Interviewer: An exposed phenylalanine, flanked by a histidine and close to two methionines, marks this site on a tetratricopeptide repeat protein from Kiloniella.

The target sequence is: MKPFFASLLIFIAQIFCSPLQAADLDKGKTALIRGDYPAALTELTPLAEQGNATAQYYLGVMYKEGQGVAPDDALSHQWLTKSAVNGEAQAQMMLGMMYHFGSGVEENMDTARKWYQLAADQGLEEAQTVLVIIAE

The starting minibinder, 73 residues long, is: MSGEPREGETREEQRERLIREIKEDNGLLPYLRAERIEAGDEGNPSKASLLSDDIEKHIERIVRKFEYLKEVL

Backbone model:
């Protein structure tokens, strides 16, 4: 009987998880746009720690720009890498640019191309175009 | 947001400015894409079309600035 109850909870959680995650993420994004960085951190940090790739992306950007936190390129790179590994195309594009320009990491065009390719494979138009430019 | 050199700007200053501007344009794209989806869900195709145009313009600016960066190297 106990395994049955646990299986039902997992099923119910899967049905309702996505809309709740999107709502919390929307609050964090809205706060970030409005410049309410304490509110953005409140919403985004727990989601990022739970593996939400989009929240990880925004947190990485916040540490890069010093938005509500002291600027920290190493921590920014760590969050952006987690985000990119978890499939966030915007993080893959950002990492591509970081390795392309040597921003917070040593410049490495082979690594930059790999990240741009992953973003481009997800249909990110700017990554597709950058790959054409750098192939010339 | 022109990619062209500015008066008194060194090559390295131009590179840093272009990189900053690319990051700014790129940072807006996720928000514009999310807003376009919302406009479509709300049944507002005119707003979705305007957002598509805005997205395209930001991508064009990014691309042009990458082209300038390639030329200044």
């Amino acid at each position: 009987m106990k395994p049955f109850f646990a299986s039902l909870l997992i099923f119910i959680a899967q049905i309702f998880c996505s809309p709740l995650q999107a709502a919390d993420l929307d609050k964090g994004k809205t706060a970030l746009i409005r410049g309410d960085y304490p509110a953005a951190l409140t919403e985004l940090t727990p989601l990022a720690e739970q593996g939400n790739a989009t929240a990880q992306y925004y947190l990485g950007v916040m540490y890069k720009e010093g938005q509500g936190v002291a600027p920290d390129d190493a921590l920014s790179h760590q969050w952006l890498t987690k985000s990119a590994v978890n499939g966030e195309a915007q993080a893959q594009m950002m990492l591509g640019m970081m390795y392309h320009f040597g921003s917070g990491v040593e410049e490495n065009m082979d690594t930059a191309r790999k990240w741009y390719q992953l973003a481009a494979d997800q249909g990110l138009e700017e990554a597709q175009t950058v790959l054409v430019i750098i192939a010339e | 947001m022109s990619g062209e050199p500015r008066e008194g700007e060194t090559r390295e200053e131009q590179r840093e400015r272009l990189i900053r501007e690319i990051k700014e344009d790129n940072g807006l794209l996720p928000y514009l894409r999310a807003e376009r989806i919302e406009a479509g869900d709300e049944g507002n195709p005119s707003k979705a079309s305007l957002l598509s145009d805005d997205i395209e313009k930001h991508i064009e600016r990014i691309v042009r600035k990458f082209e300038y960066l390639k030329e200044v190297l």

What kind of evidence do we have?

Designer: Every structure and outcome here is a computed prediction, and none is confirmed by experiment.

Interviewer: Weaker or stronger: the binder with D41R?

Designer: Stronger, by prediction, so it becomes the working design. D41, in the binder's first helix, has no stable partner, whereas arginine forms a salt bridge with target D26. Either that bridge or the removal of a negative charge could be helping.

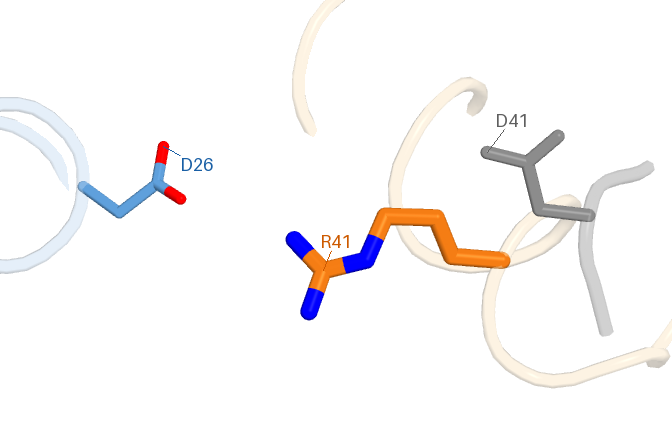
D41R beside target D26, with the old side chain gray, the new one orange and target residues blue. These views use one predicted model apiece and draw its polar contacts as dashes; the text goes by what most predictions agree on, which may be fewer bonds.

Interviewer: What happens to binding if we go with I59L?

Designer: Predicted binding gets much weaker. I59, in the binder's second helix, rests against target E125 and E126, and the leucine variant has no reliable placement. Both side chains are similarly greasy, so the shape of the branch probably matters.

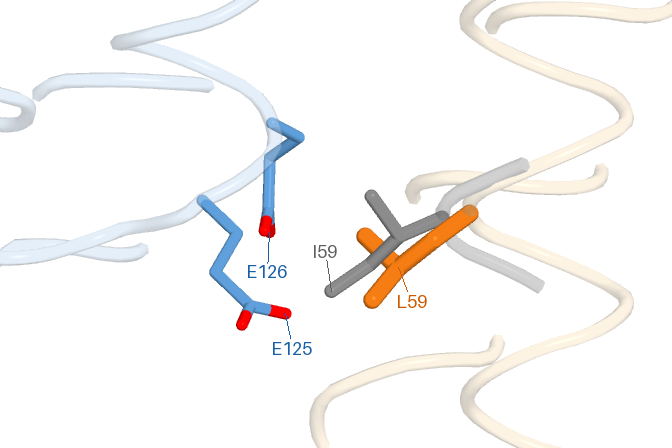
I59L with target E125 and E126.

Interviewer: Does the variant with N26L and F66I retain less affinity than the working design?

Designer: Yes, it is predicted to retain far less. Binder N26 touches target M97, while binder F66 nestles among target H100, F101, V130 and I133. The variant docks uncertainly, and this round cannot separate the two substitutions.

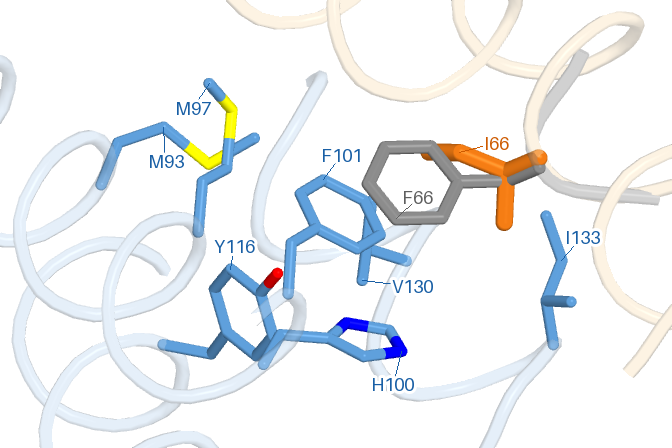
F66I overlaid on the earlier pose, near target H100, F101, V130 and I133.

Interviewer: Should I22H with V63S be considered a gain-of-binding variant?

Designer: No, it loses much of its modelled binding. Binder I22 meets target M97, and binder V63 meets target T129 and I133. Both hydrophobic side chains turn polar, and either change might explain why no convincing complex emerges.

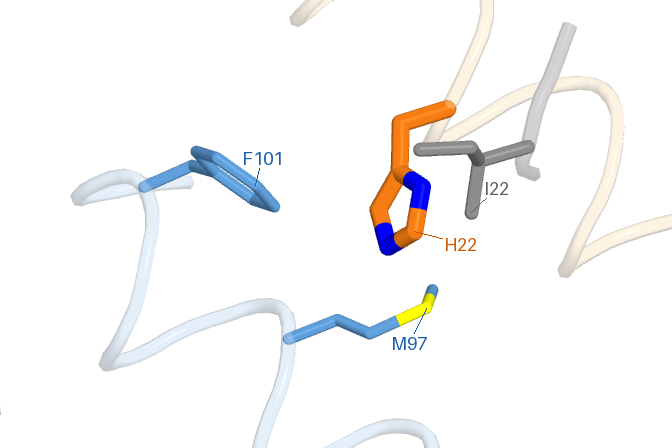
I22H with target M97 and F101.

Interviewer: How would Y31V with K70M change the interaction?

Designer: It would be expected to weaken it greatly. Binder Y31 covers target L32, I33 and Y58. Binder K70 hydrogen-bonds to the backbone of target I133 and pairs with target E136. Valine is smaller and methionine uncharged, but which unsettles the complex is unclear.

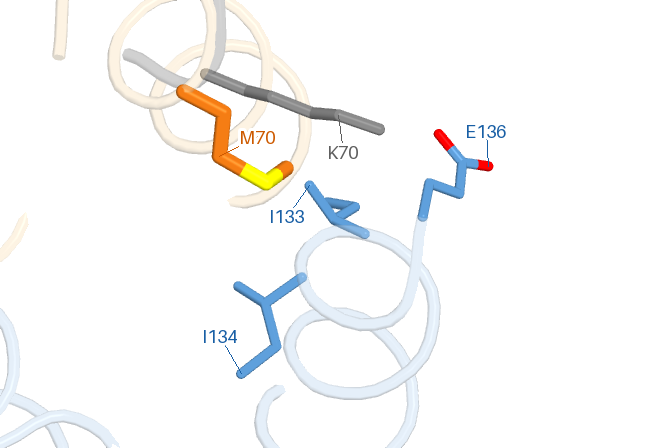
K70M overlaid on the earlier pose, near target I133, I134 and E136.

Interviewer: Would L29H be considered an affinity-maturing change?

Designer: No, it sharply erodes predicted affinity. Binder L29 lies against target E126, and with histidine the binding mode is unresolved. A polar ring may fit poorly along the glutamate's carbon stem.

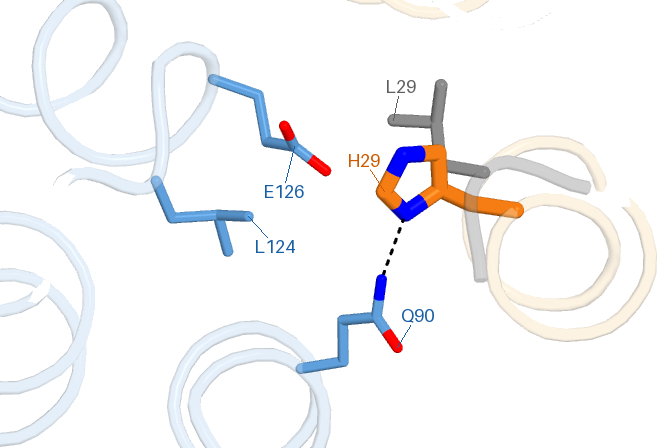
L29H with target Q90, L124 and E126.

Interviewer: Is the binder weaker or stronger with E67R?

Designer: Much stronger in the prediction, and the substitution is carried forward. Binder residue 67 keeps its contact with target I133 and gains a salt bridge to target E136. Reversing the charge seems to suit this acidic end of the target.

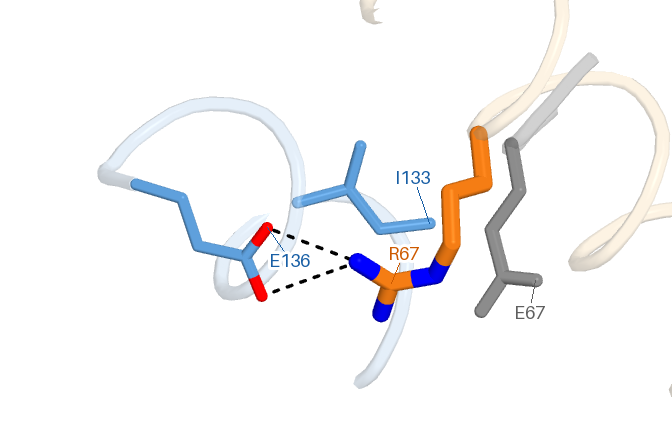
E67R with target I133 and E136.

Interviewer: What happens to binding with N26W?

Designer: Computed binding gets far weaker. The binder's small asparagine sits against target M97, while the tryptophan variant finds no dependable position. There may be too little room for its double ring.

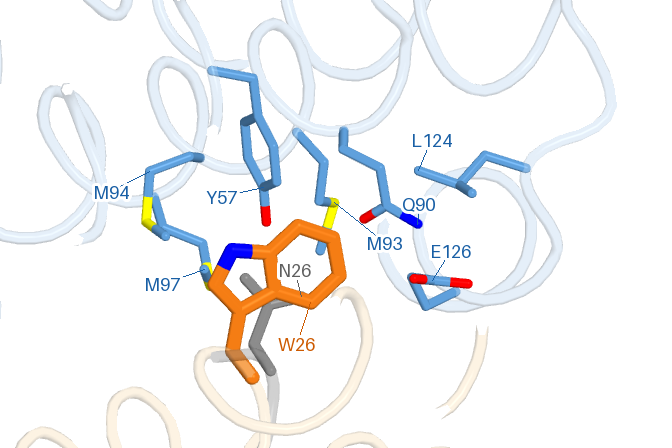
N26W with target Y57, Q90, M93 and M97.

Interviewer: Does F66I alone retain less affinity than the working design?

Designer: Yes, far less, as modelled. In the working design, F66 contacts target M97, H100, F101 and V130. Isoleucine reaches only target V130 and I133, which suggests that spanning this patch takes a broad aromatic ring and that hydrophobicity alone is insufficient.

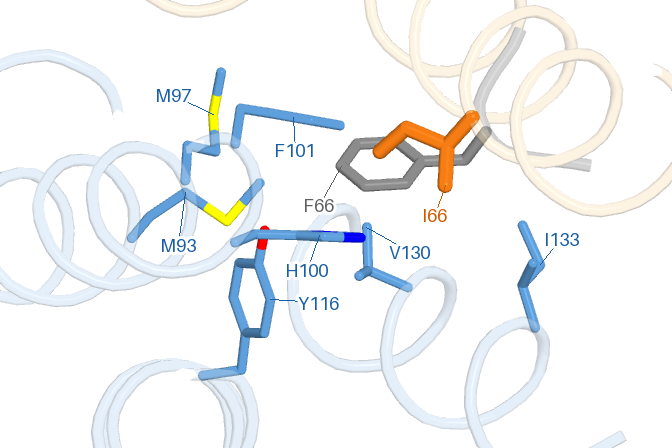
F66I with target M97, H100, F101, V130 and I133.

Interviewer: Should R67P count as a gain-of-binding variant?

Designer: No, the predicted loss is large, with no trustworthy docking. Proline cannot reproduce arginine's salt bridge to target E136, and it probably distorts the binder's second helix beside target I133.

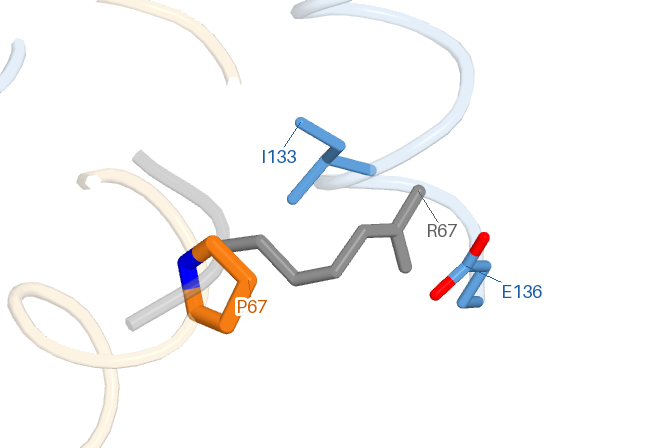
R67P overlaid on the earlier pose, near target I133 and E136.

Interviewer: How would R41S change the interaction?

Designer: By prediction it would hardly change it, so the working design keeps R41. That arginine no longer holds a steady contact, and serine makes none either. The earlier gain may therefore owe more to removing aspartate than to bridging with target D26.

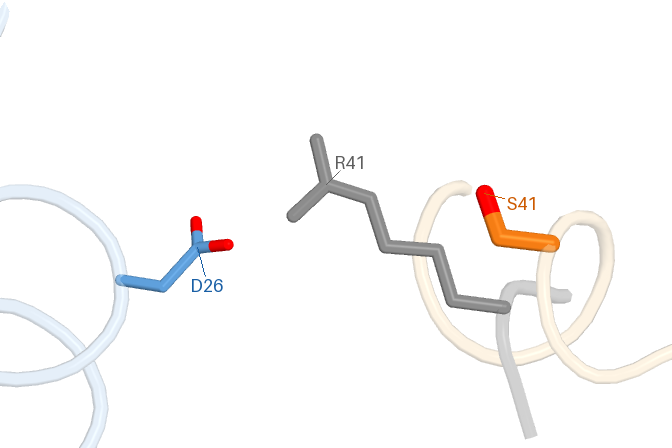
R41S with target D26.

Interviewer: Would R67Y mature affinity?

Designer: No, computed affinity erodes badly, and the binder's placement becomes doubtful. Tyrosine could in principle lean on target I133, but it lacks arginine's charge for pairing with target E136, which likely explains the loss.

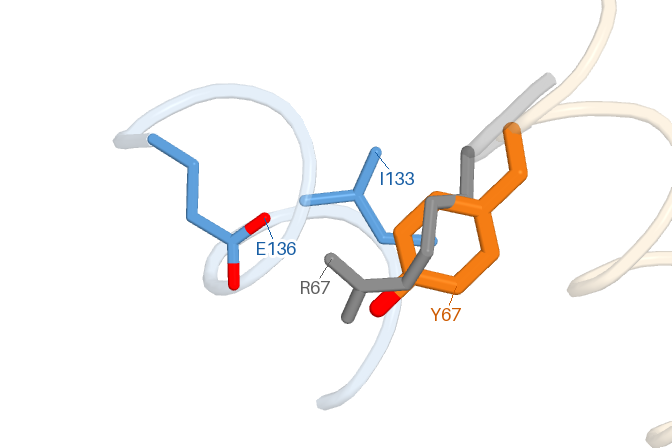
R67Y with target I133 and E136.

Interviewer: Weaker or stronger with R33P?

Designer: Far weaker, as predicted. Binder R33 forms a salt bridge with target E126. Proline removes the charge and may kink the first helix, and either could account for the poorly defined complex.

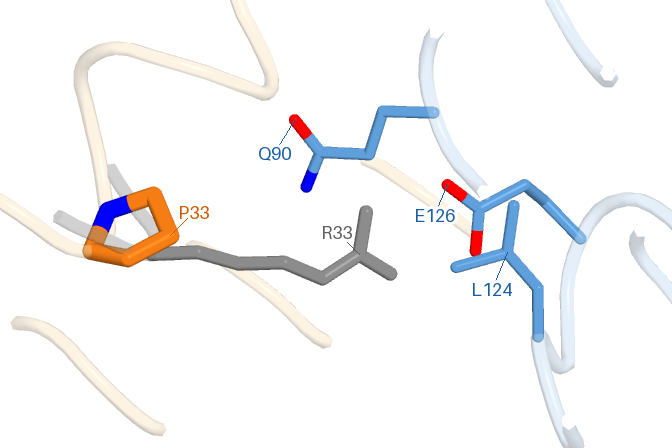
R33P with target Q90, L124 and E126.

Interviewer: What happens if we go with V63E and E71K?

Designer: Predicted binding improves, and both join the working design. Binder residue 63 touches target T129 before and after. Binder E71 sits near the similarly charged target E136, while K71 has no lasting contact. Relief of repulsion is plausible, though neither substitution is tested alone.

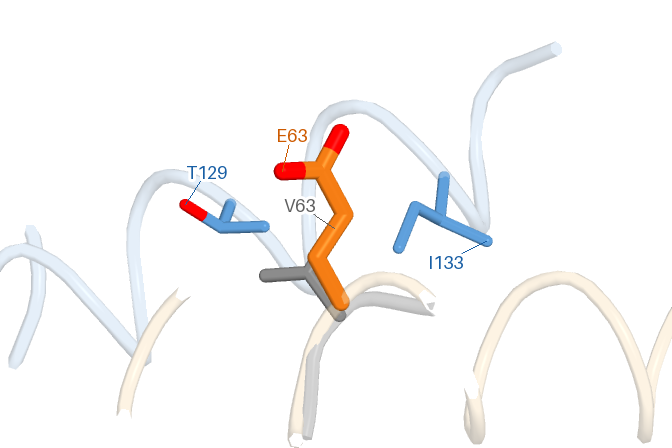
V63E with target T129 and I133.

Interviewer: Does the P30A variant retain less affinity?

Designer: Yes, it is expected to retain much less. Binder P30 tucks against target Y57 and Q90, and alanine leaves the docking uncertain. The proline ring may supply both contact surface and a useful backbone shape.

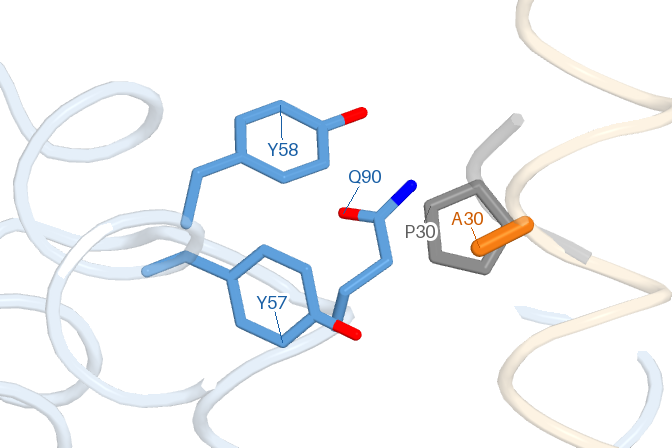
P30A overlaid on the earlier pose, near target Y57, Y58 and Q90.

Interviewer: Is I59Y a gain-of-binding variant?

Designer: No, modelled binding drops steeply. Isoleucine fits against target E125 and E126, whereas tyrosine gives no credible arrangement. Taken with the leucine result, this suggests a spot that is selective for isoleucine's compact, beta-branched shape.

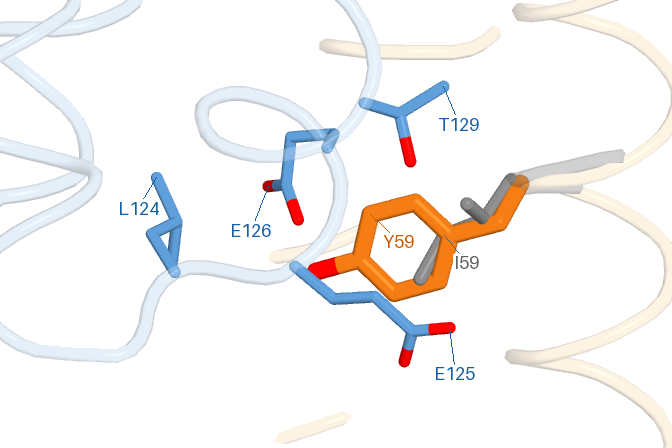
I59Y overlaid on the earlier pose, near target L124, E125, E126 and T129.

Interviewer: How would E56V change the interaction?

Designer: It would weaken it greatly, according to the prediction. Binder E56 is near target E125, so removing its charge might look helpful, yet the valine variant has no settled position. The contacts don't explain this result.

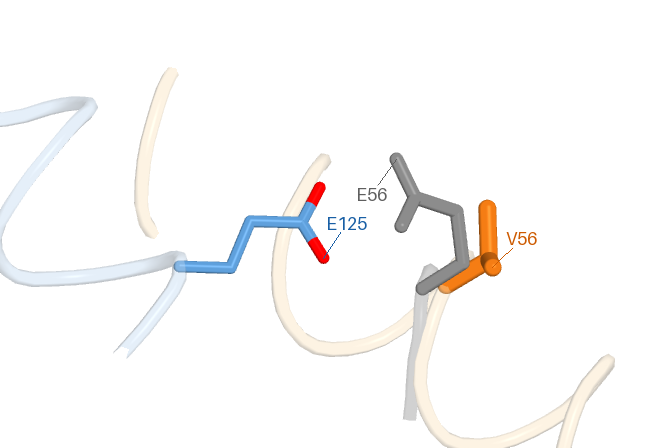
E56V overlaid on the earlier pose, near target E125.

Interviewer: Would F66I with R67E be affinity-maturing?

Designer: No, predicted affinity erodes severely, with no clear binding mode. The binder gives up its ring against target M97, H100, F101 and V130, along with its salt bridge to target E136. Earlier rounds disfavor each replacement separately.

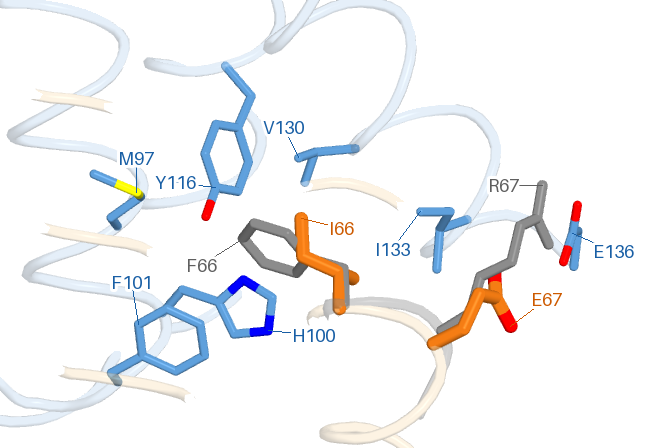
F66I and R67E overlaid on the earlier pose, near target H100, F101, I133 and E136.

Interviewer: Which design comes out best overall?

Designer: The one carrying D41R, V63E, E67R and E71K. It is predicted to bind far better than the start, with a confidently modelled interface.

Its sequence is: MSGEPREGETREEQRERLIREIKEDNGLLPYLRAERIEAGREGNPSKASLLSDDIEKHIERIERKFRYLKKVL

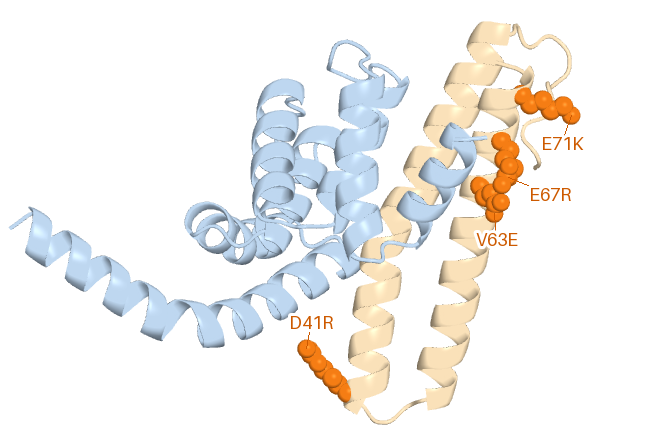
The final complex, with the target pale blue, the binder pale orange and side chains that differ from the start as orange spheres.

Interviewer: So what does this target want from a binder?

Designer: The predictions favor phenylalanine at binder position 66, spanning the patch around target F101, and isoleucine at 59 against target E125 and E126. In the binder's first helix, they favor small N26 beside target M97, L29 and R33 at target E126, and P30 against target Y57 and Q90. Near target E136 they favor positive charge, most clearly binder R67. Binder Y31 and K70 look worth keeping, as do E63 and K71, though that evidence comes from paired substitutions.

They disfavor bulk at binder position 26, histidine at 29, reshaping 59 or 66, proline at 33 or 67, and valine in place of E56. Binder position 41 is more forgiving, accepting arginine and serine about equally.